Client: A lone tryptophan sits in the helical site on my target, a DUF4145 domain-containing protein from the TACK group. I have an 87-residue minibinder that lies against it.

Target sequence: MVAPSVVLSVRIRRELKEEAEKLGIDIRSVVERALEEAIRREKIRRLLSAAREAVRELSRVELEEWVAAVREARRG

Starting binder: SEEGQEELEELKEEIEEASEEVADILENASDEDPEALKRAKDLNIILLELIIAAIEVAYEEGDFESVDELMDNNTATIEFVFKILYQ

Predicted complex (target, then binder):
């Protein structure tokens, strides 16, 4: 089953469009691939930012609190 | 690049070594051995820093297979951190 598609309208330089068509480049596929890549990169960037914050927060956890959490995870 | 891939491999080795040491300490440390438990906590923080660094290098290299692998291989460590912070 194919996911629904929508129209995306963008303004680009005419020379790019004409050269792409002349060379037989599938513009739709290029745009979709670029968007997929941009989305993937942004999700990873946000994950890394959240992970760095988590490291800073973990550094503030007292040893006794950390040990308690380890004991909780071991029982679980 | 060759340099980025070499760095990534070194980081993966360091992650594995640190992960094994944390696990060994936690399996063998008495609850009344605070020096061992502190070392495990410090290593756990280092381990997280190594995981982040490795994912960052893989991301910069465009090596998204390595990003996925790093996230999959270190899921338990990552989940543990979020449980501590948000419980």
């Amino acid at each position: 089953m194919v996911a629904p598609s929508v129209v995306l309208s963008v303004r680009i330089r005419r020379e790019l469009k004409e050269e792409a068509e002349k060379l037989g480049i599938d513009i739709r596929s290029v745009v979709e691939r670029a968007l997929e890549e941009a989305i993937r990169r942004e999700k990873i960037r946000r994950l890394l930012s959240a992970a760095r914050e988590a490291v800073r927060e973990l550094s503030r956890v007292e040893l006794e609190e950390w040990v308690a959490a380890v004991r909780e995870a071991r029982r679980g | 690049s060759e340099e980025g891939q070499e760095e990534l491999e070194e980081l993966k080795e360091e992650i594995e070594e640190a992960s094994e040491e944390v696990a060994d300490i936690l399996e063998n440390a008495s609850d009344e051995d605070p020096e061992a438990l502190k070392r495990a906590k410090d290593l756990n923080i280092i381990l997280l820093e190594l995981i982040i660094a490795a994912i960052e290098v893989a991301y910069e290299e465009g090596d998204f297979e390595s990003v996925d692998e790093l996230m999959d291989n270190n899921t338990a460590t990552i989940e543990f951190v979020f449980k501590i912070l948000y419980q």

Consultant: That is the target's Trp66, part of a strip of nonpolar side chains bordered by arginines. All the structures and binding effects we discuss come from prediction, with no laboratory measurement behind them.

Client: The first round is L48W. Leu48, in the binder's second helix, rests on target Val55. Does the change weaken or strengthen the association?

Consultant: It is predicted to weaken it. The tryptophan keeps Val55 and adds target Ala51, including a backbone hydrogen bond, but its large ring probably fits less comfortably between the helices than leucine does.

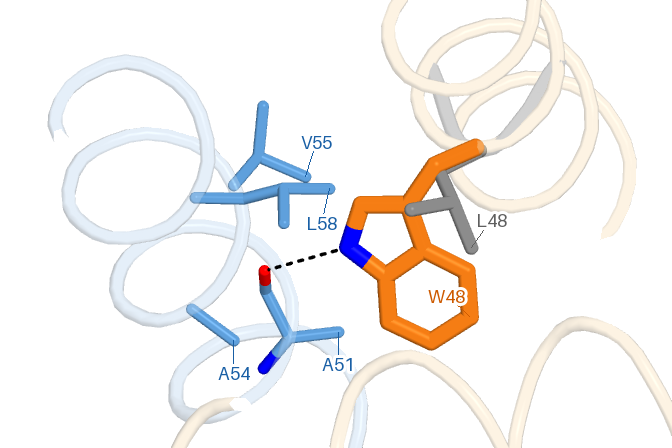
L48W beside target Ala51, Ala54, Val55 and Leu58, with the old side chain gray, the new one orange and target residues blue. Throughout, dashed lines are the polar contacts of just the one model drawn; a bond that most other predictions lack is treated as absent in the text.

Client: Phe80, in the binder's third helix, covers target Trp66, Ala69, Val70 and Ala73. Is F80L worse at binding than the current lead, our starting design?

Consultant: No, they are predicted to be comparable. Leucine retains only Val70, so the ring's broad coverage seems dispensable. Ties leave the lead unchanged.

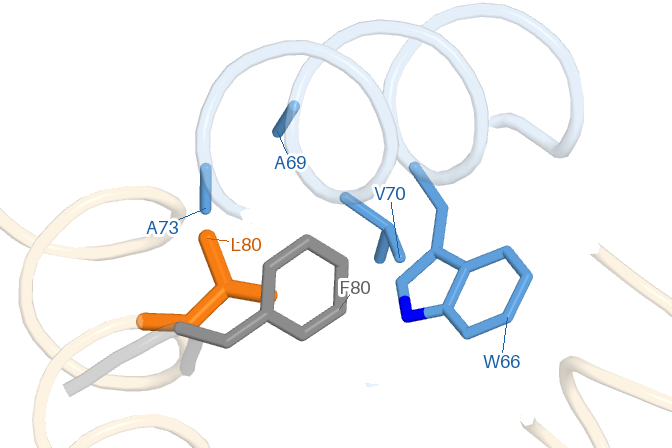
F80L with target Trp66, Ala69, Val70 and Ala73.

Client: The binder's loop residue Asp31 leans on target Arg71 and forms a salt bridge with it. How would binding shift with D31E?

Consultant: It would probably not shift. The longer glutamate only grazes Arg71, which suggests that the bridge contributes little.

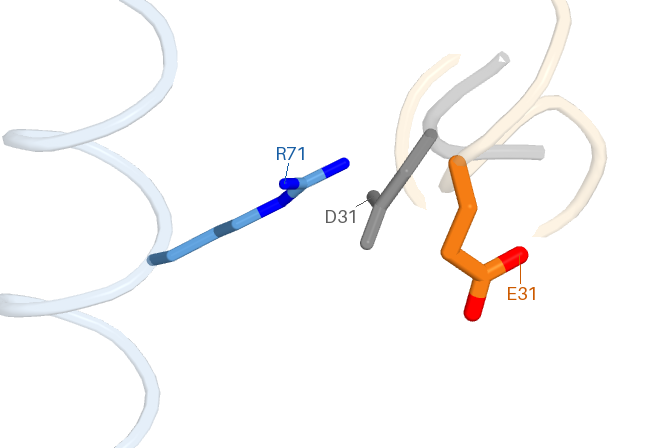
D31E near target Arg71.

Client: Ala40, in the binder's second helix, touches target Trp66. Is complex formation favored or disfavored by A40R?

Consultant: Neither, as modelled. The arginine just brushes Trp66 and Val70, and binder Leu26 loses both. New salt bridges, from binder Asp31 and Glu32 to target Arg74 and Arg71 respectively, may compensate.

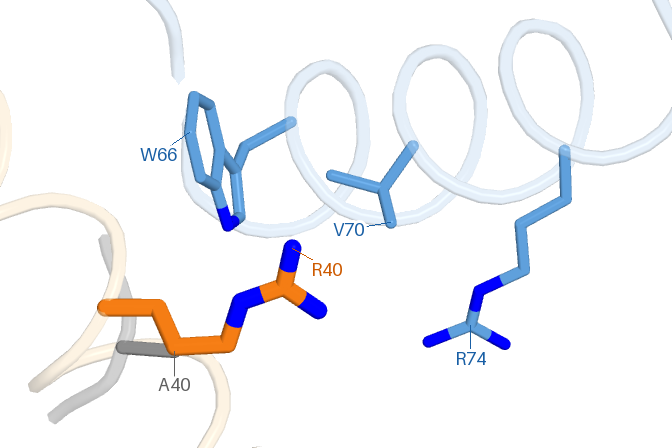
A40R with target Trp66, Val70 and Arg74.

Client: Further along that helix, Ile52 meets target Ala51 and Arg52. Is I52Y better, worse or the same?

Consultant: Worse, by prediction. Tyrosine keeps Ala51 and trades Arg52 for target Leu48 and Val55. As with L48W, an aromatic ring may be too bulky for this stretch.

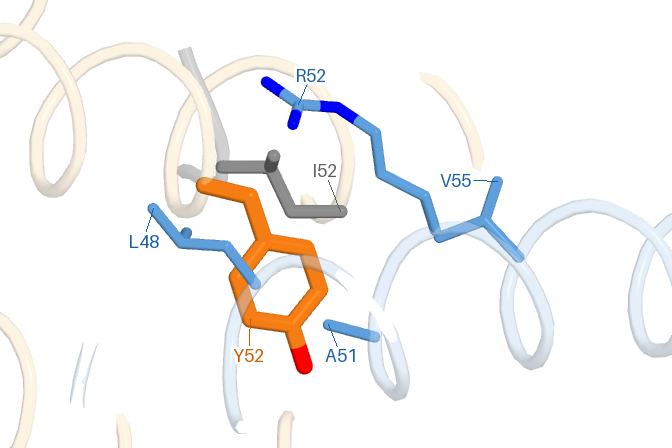
I52Y among target Leu48, Ala51, Arg52 and Val55.

Client: Phe64, in the binder's third helix, contacts target Glu37, Arg40, Arg41 and Ile44, with a backbone hydrogen bond to Arg40. Is binding impaired by F64L?

Consultant: No, it is expected to be preserved. Leucine holds only Arg40, hydrogen bond included, so the ring's other contacts appear optional.

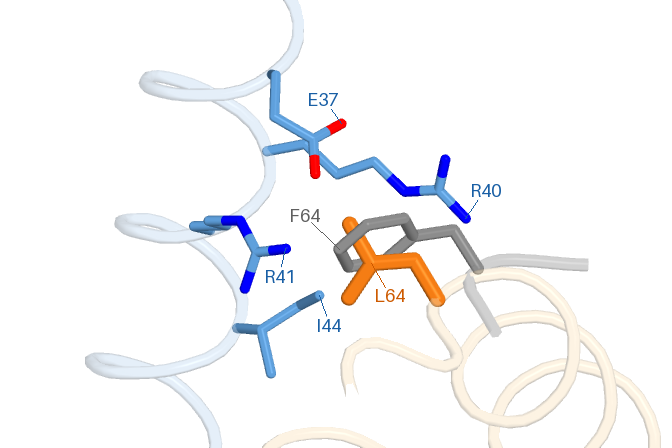
F64L with target Glu37, Arg40, Arg41 and Ile44.

Client: Back to binder Asp31 and its bridge to target Arg71. Does D31L weaken or strengthen the association?

Consultant: The prediction says neither. Leucine lies against Arg71 and makes a backbone hydrogen bond to it. Together with D31E, this implies that the position needs no salt bridge.

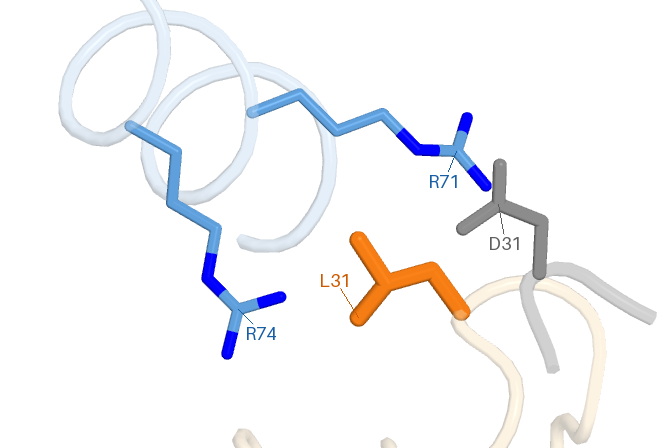
D31L near target Arg71 and Arg74.

Client: Leu37, in the binder's second helix, sits on target Val67. Is L37R worse than the current lead?

Consultant: Yes, it is computed to bind worse. Arginine still reaches Val67 but brings its positive charge close to target Arg71, and repulsion is the likely cost.

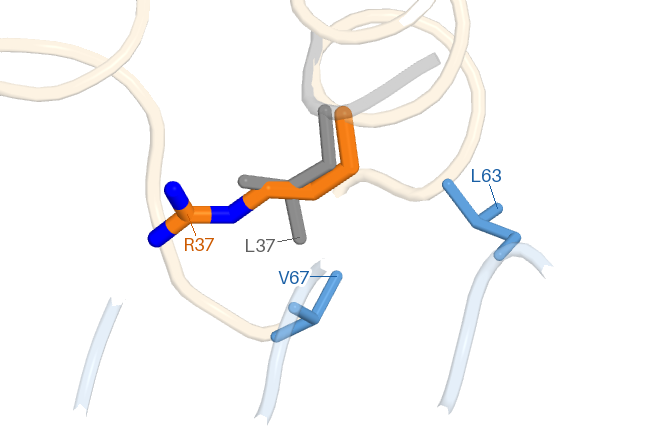
L37R with target Leu63 and Val67.

Client: Thr77, in the binder's third helix, has no lasting contact with the target. How would binding shift with T77N?

Consultant: It would probably strengthen, and this becomes the current lead. Asparagine makes no lasting contact either, but binder Val81 gains target Ala54, and binder Phe82 gains target Leu47 and Ala51. Binder Phe64 and Asp31 lose some packing. The helix may settle differently, though the contacts don't reveal why.

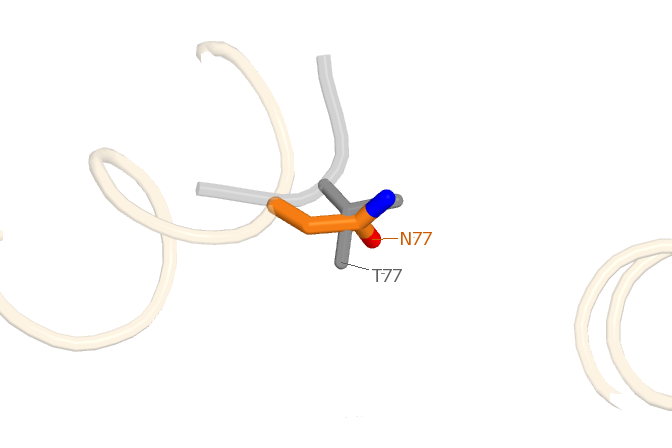
T77N, with no target residue close enough to be drawn.

Client: In this lead, Ile84 of the same helix rests on target Trp66 and Ala69. Is complex formation favored or disfavored by I84L?

Consultant: It looks unaffected in the prediction. Leucine meets target Val61 and Glu65 instead, so a similar nonpolar side chain can apparently serve with different partners.

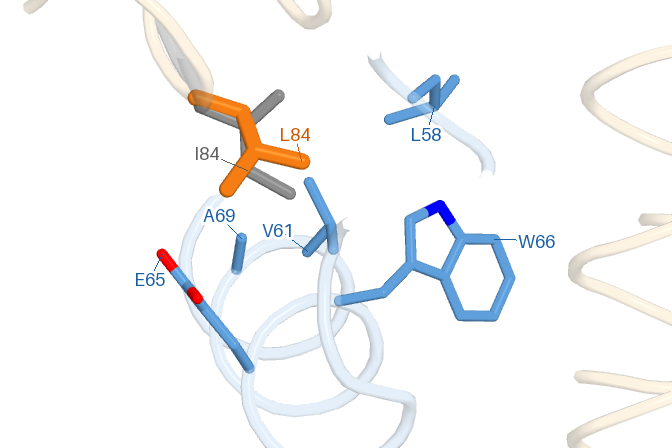
I84L with target Val61, Glu65, Trp66 and Ala69.

Client: Tyr59, in the binder's second helix, lies against target Arg41 and Ile44 and hydrogen-bonds to the Arg41 backbone. Is Y59T better, worse or the same?

Consultant: About the same, as computed. Threonine keeps Ile44 and a backbone hydrogen bond with Arg41. Binder Phe64 regains target Arg40 and Ile44, perhaps offsetting packing lost by binder Ile45 and Phe82.

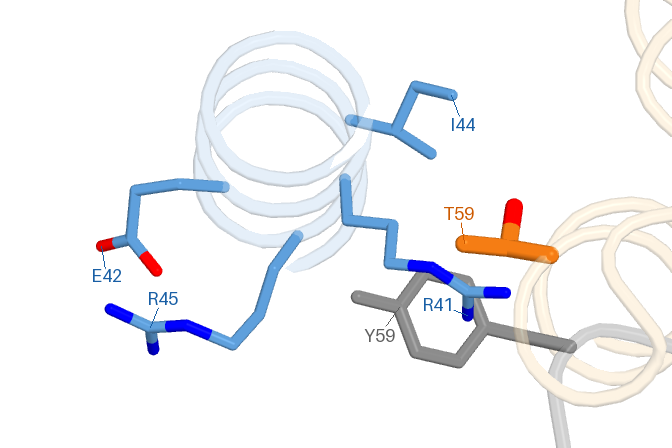
Y59T near target Arg41, Ile44 and Arg45.

Client: Returning to binder Ile84, on target Trp66 and Ala69, is binding impaired by I84K?

Consultant: Yes, severely, in the prediction. Lysine finds no stable partner, and binder Leu26 and Ala40 also come off Trp66, despite new backbone hydrogen bonds around the binder's loop. Since leucine is tolerated, the likely problem is putting a charge against a nonpolar patch.

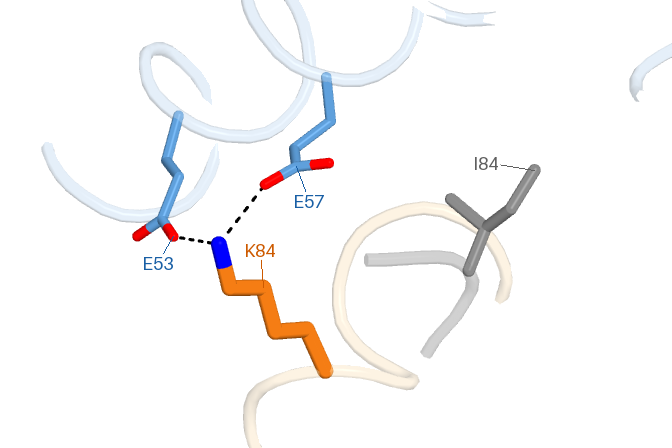
I84K with target Glu53 and Glu57, the old binder laid onto the new pose.

Client: Glu56, in the binder's second helix, forms a salt bridge with target Arg52. Does E56D weaken or strengthen the association?

Consultant: Neither is expected. The shorter aspartate keeps the bridge, so either acid seems able to reach.

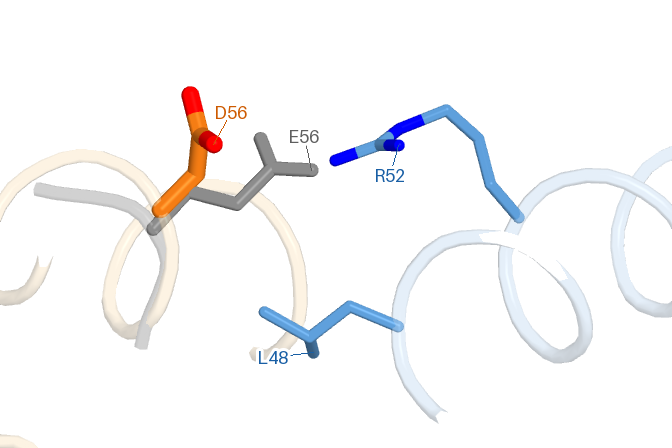
E56D with target Leu48 and Arg52.

Client: Binder Phe64 touches just target Arg41 in the current lead. Is F64M worse at binding?

Consultant: No, the two are modelled as comparable. Methionine lies along Arg41 and target Arg40, with a backbone hydrogen bond to the latter. Again, the position seems to need no ring.

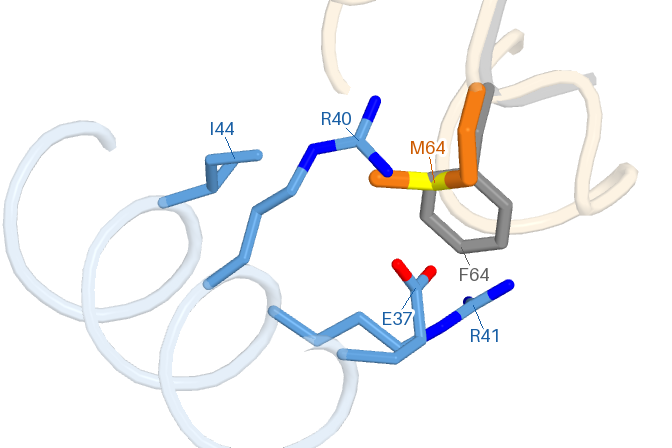
F64M with target Glu37, Arg40, Arg41 and Ile44.

Client: How would binding shift with Y59L, replacing the binder tyrosine on target Arg41 and Ile44?

Consultant: It would probably stay level. Leucine touches both and has a backbone hydrogen bond with Arg41, apparently enough to stand in for tyrosine.

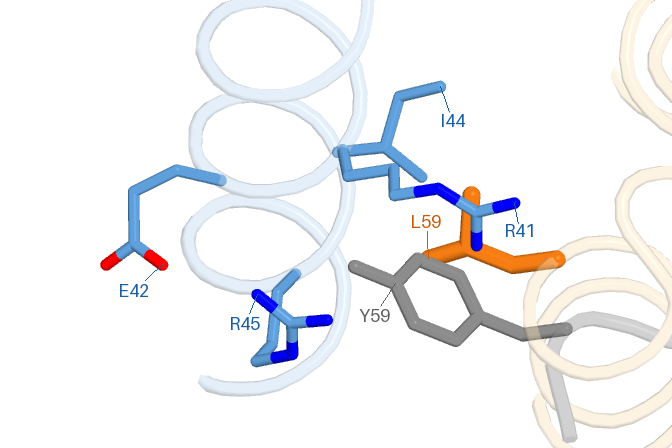
Y59L near target Arg41, Ile44 and Arg45.

Client: And Y59W, a larger ring against those same two target residues? Is complex formation favored or disfavored?

Consultant: Neither, by prediction. Tryptophan keeps both and adds target Arg45, but lacks the hydrogen bond. Every variant here touches Ile44, and size seems to matter little.

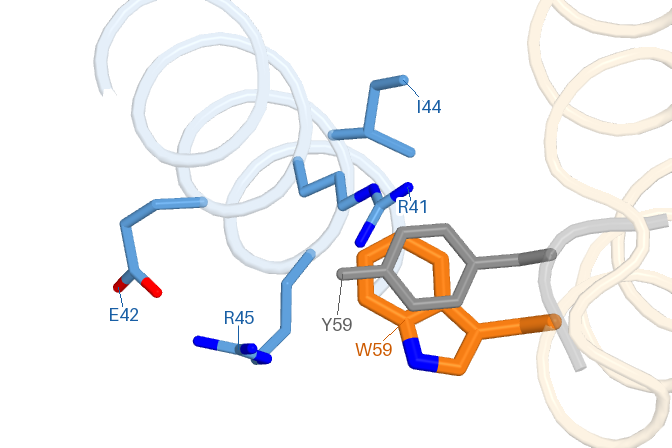
Y59W near target Arg41, Ile44 and Arg45.

Client: Leu85, late in the binder's third helix, contacts target Ala54 and Glu57. Is L85F better, worse or the same?

Consultant: It is predicted to be worse. Phenylalanine moves onto target Leu58 and Val61, while binder Ala40 loses target Trp66 and binder Lys41 loses target Leu63. Other contacts appear, but accommodating the ring may disturb the overall fit.

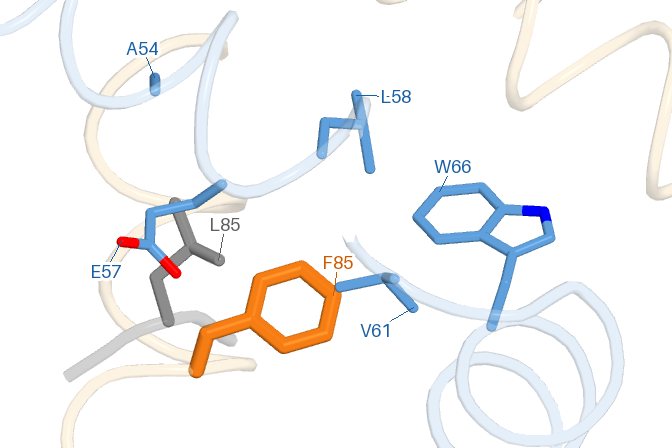
L85F among target Ala54, Glu57, Leu58, Val61 and Trp66.

Client: Asn44, in the binder's second helix, touches target Trp66. Is binding impaired by N44L?

Consultant: Not at all; it is predicted to be enhanced, and the change is kept. Leucine settles on target Leu58, plausibly suiting this nonpolar surface better than an amide does. The pose also shifts: binder Leu26 leaves target Trp66 and Val70, and both it and binder Ala29 gain backbone hydrogen bonds with target Arg74. The benefit may therefore extend beyond the new leucine contact.

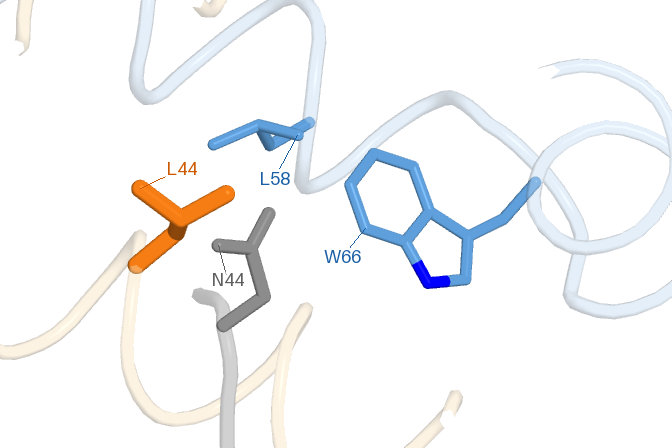
N44L with target Leu58 and Trp66.

Client: Which design comes out best overall?

Consultant: The one carrying T77N+N44L. Its predicted binding is far better than the starting design's, and its interface is modelled with confidence.

Final binder: SEEGQEELEELKEEIEEASEEVADILENASDEDPEALKRAKDLLIILLELIIAAIEVAYEEGDFESVDELMDNNTANIEFVFKILYQ

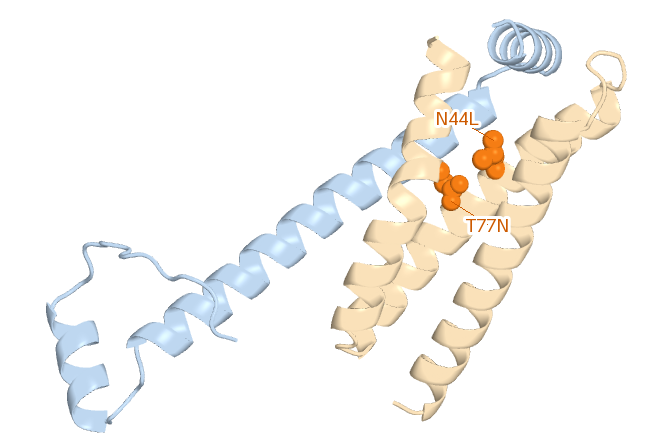
The whole final complex, with the target pale blue, the binder pale orange and the side chains that differ from the start as orange spheres.

Client: So what does this target want from a binder?

Consultant: The predictions favor aliphatic side chains along its nonpolar strip. Binder Leu44 and Ile45 meet target Leu58, while binder Leu48 and Ile52 cover the stretch from target Leu48 to Val55. Binder Leu37 sits on target Val67 and Val70, and binder Ile84 and Leu85 both contact target Trp66. Leucine also serves at position 84 in the earlier pose. Asparagine is favored over threonine at binder position 77, apparently indirectly.

Around the strip, binder Glu56 and Asp68 pair with target Arg52 and Arg40, and binder Lys41 hydrogen-bonds to the backbone of target Leu58 and Val61. Only the first of these is varied, and either acid works in the model. Binder positions 31, 59 and 64 accept several side chains without predicted gain.

The predictions argue against the bulky rings tried at binder positions 48, 52 and 85, against a positive charge at position 37 beside target Arg71, and most strongly against lysine in place of the nonpolar side chain at position 84.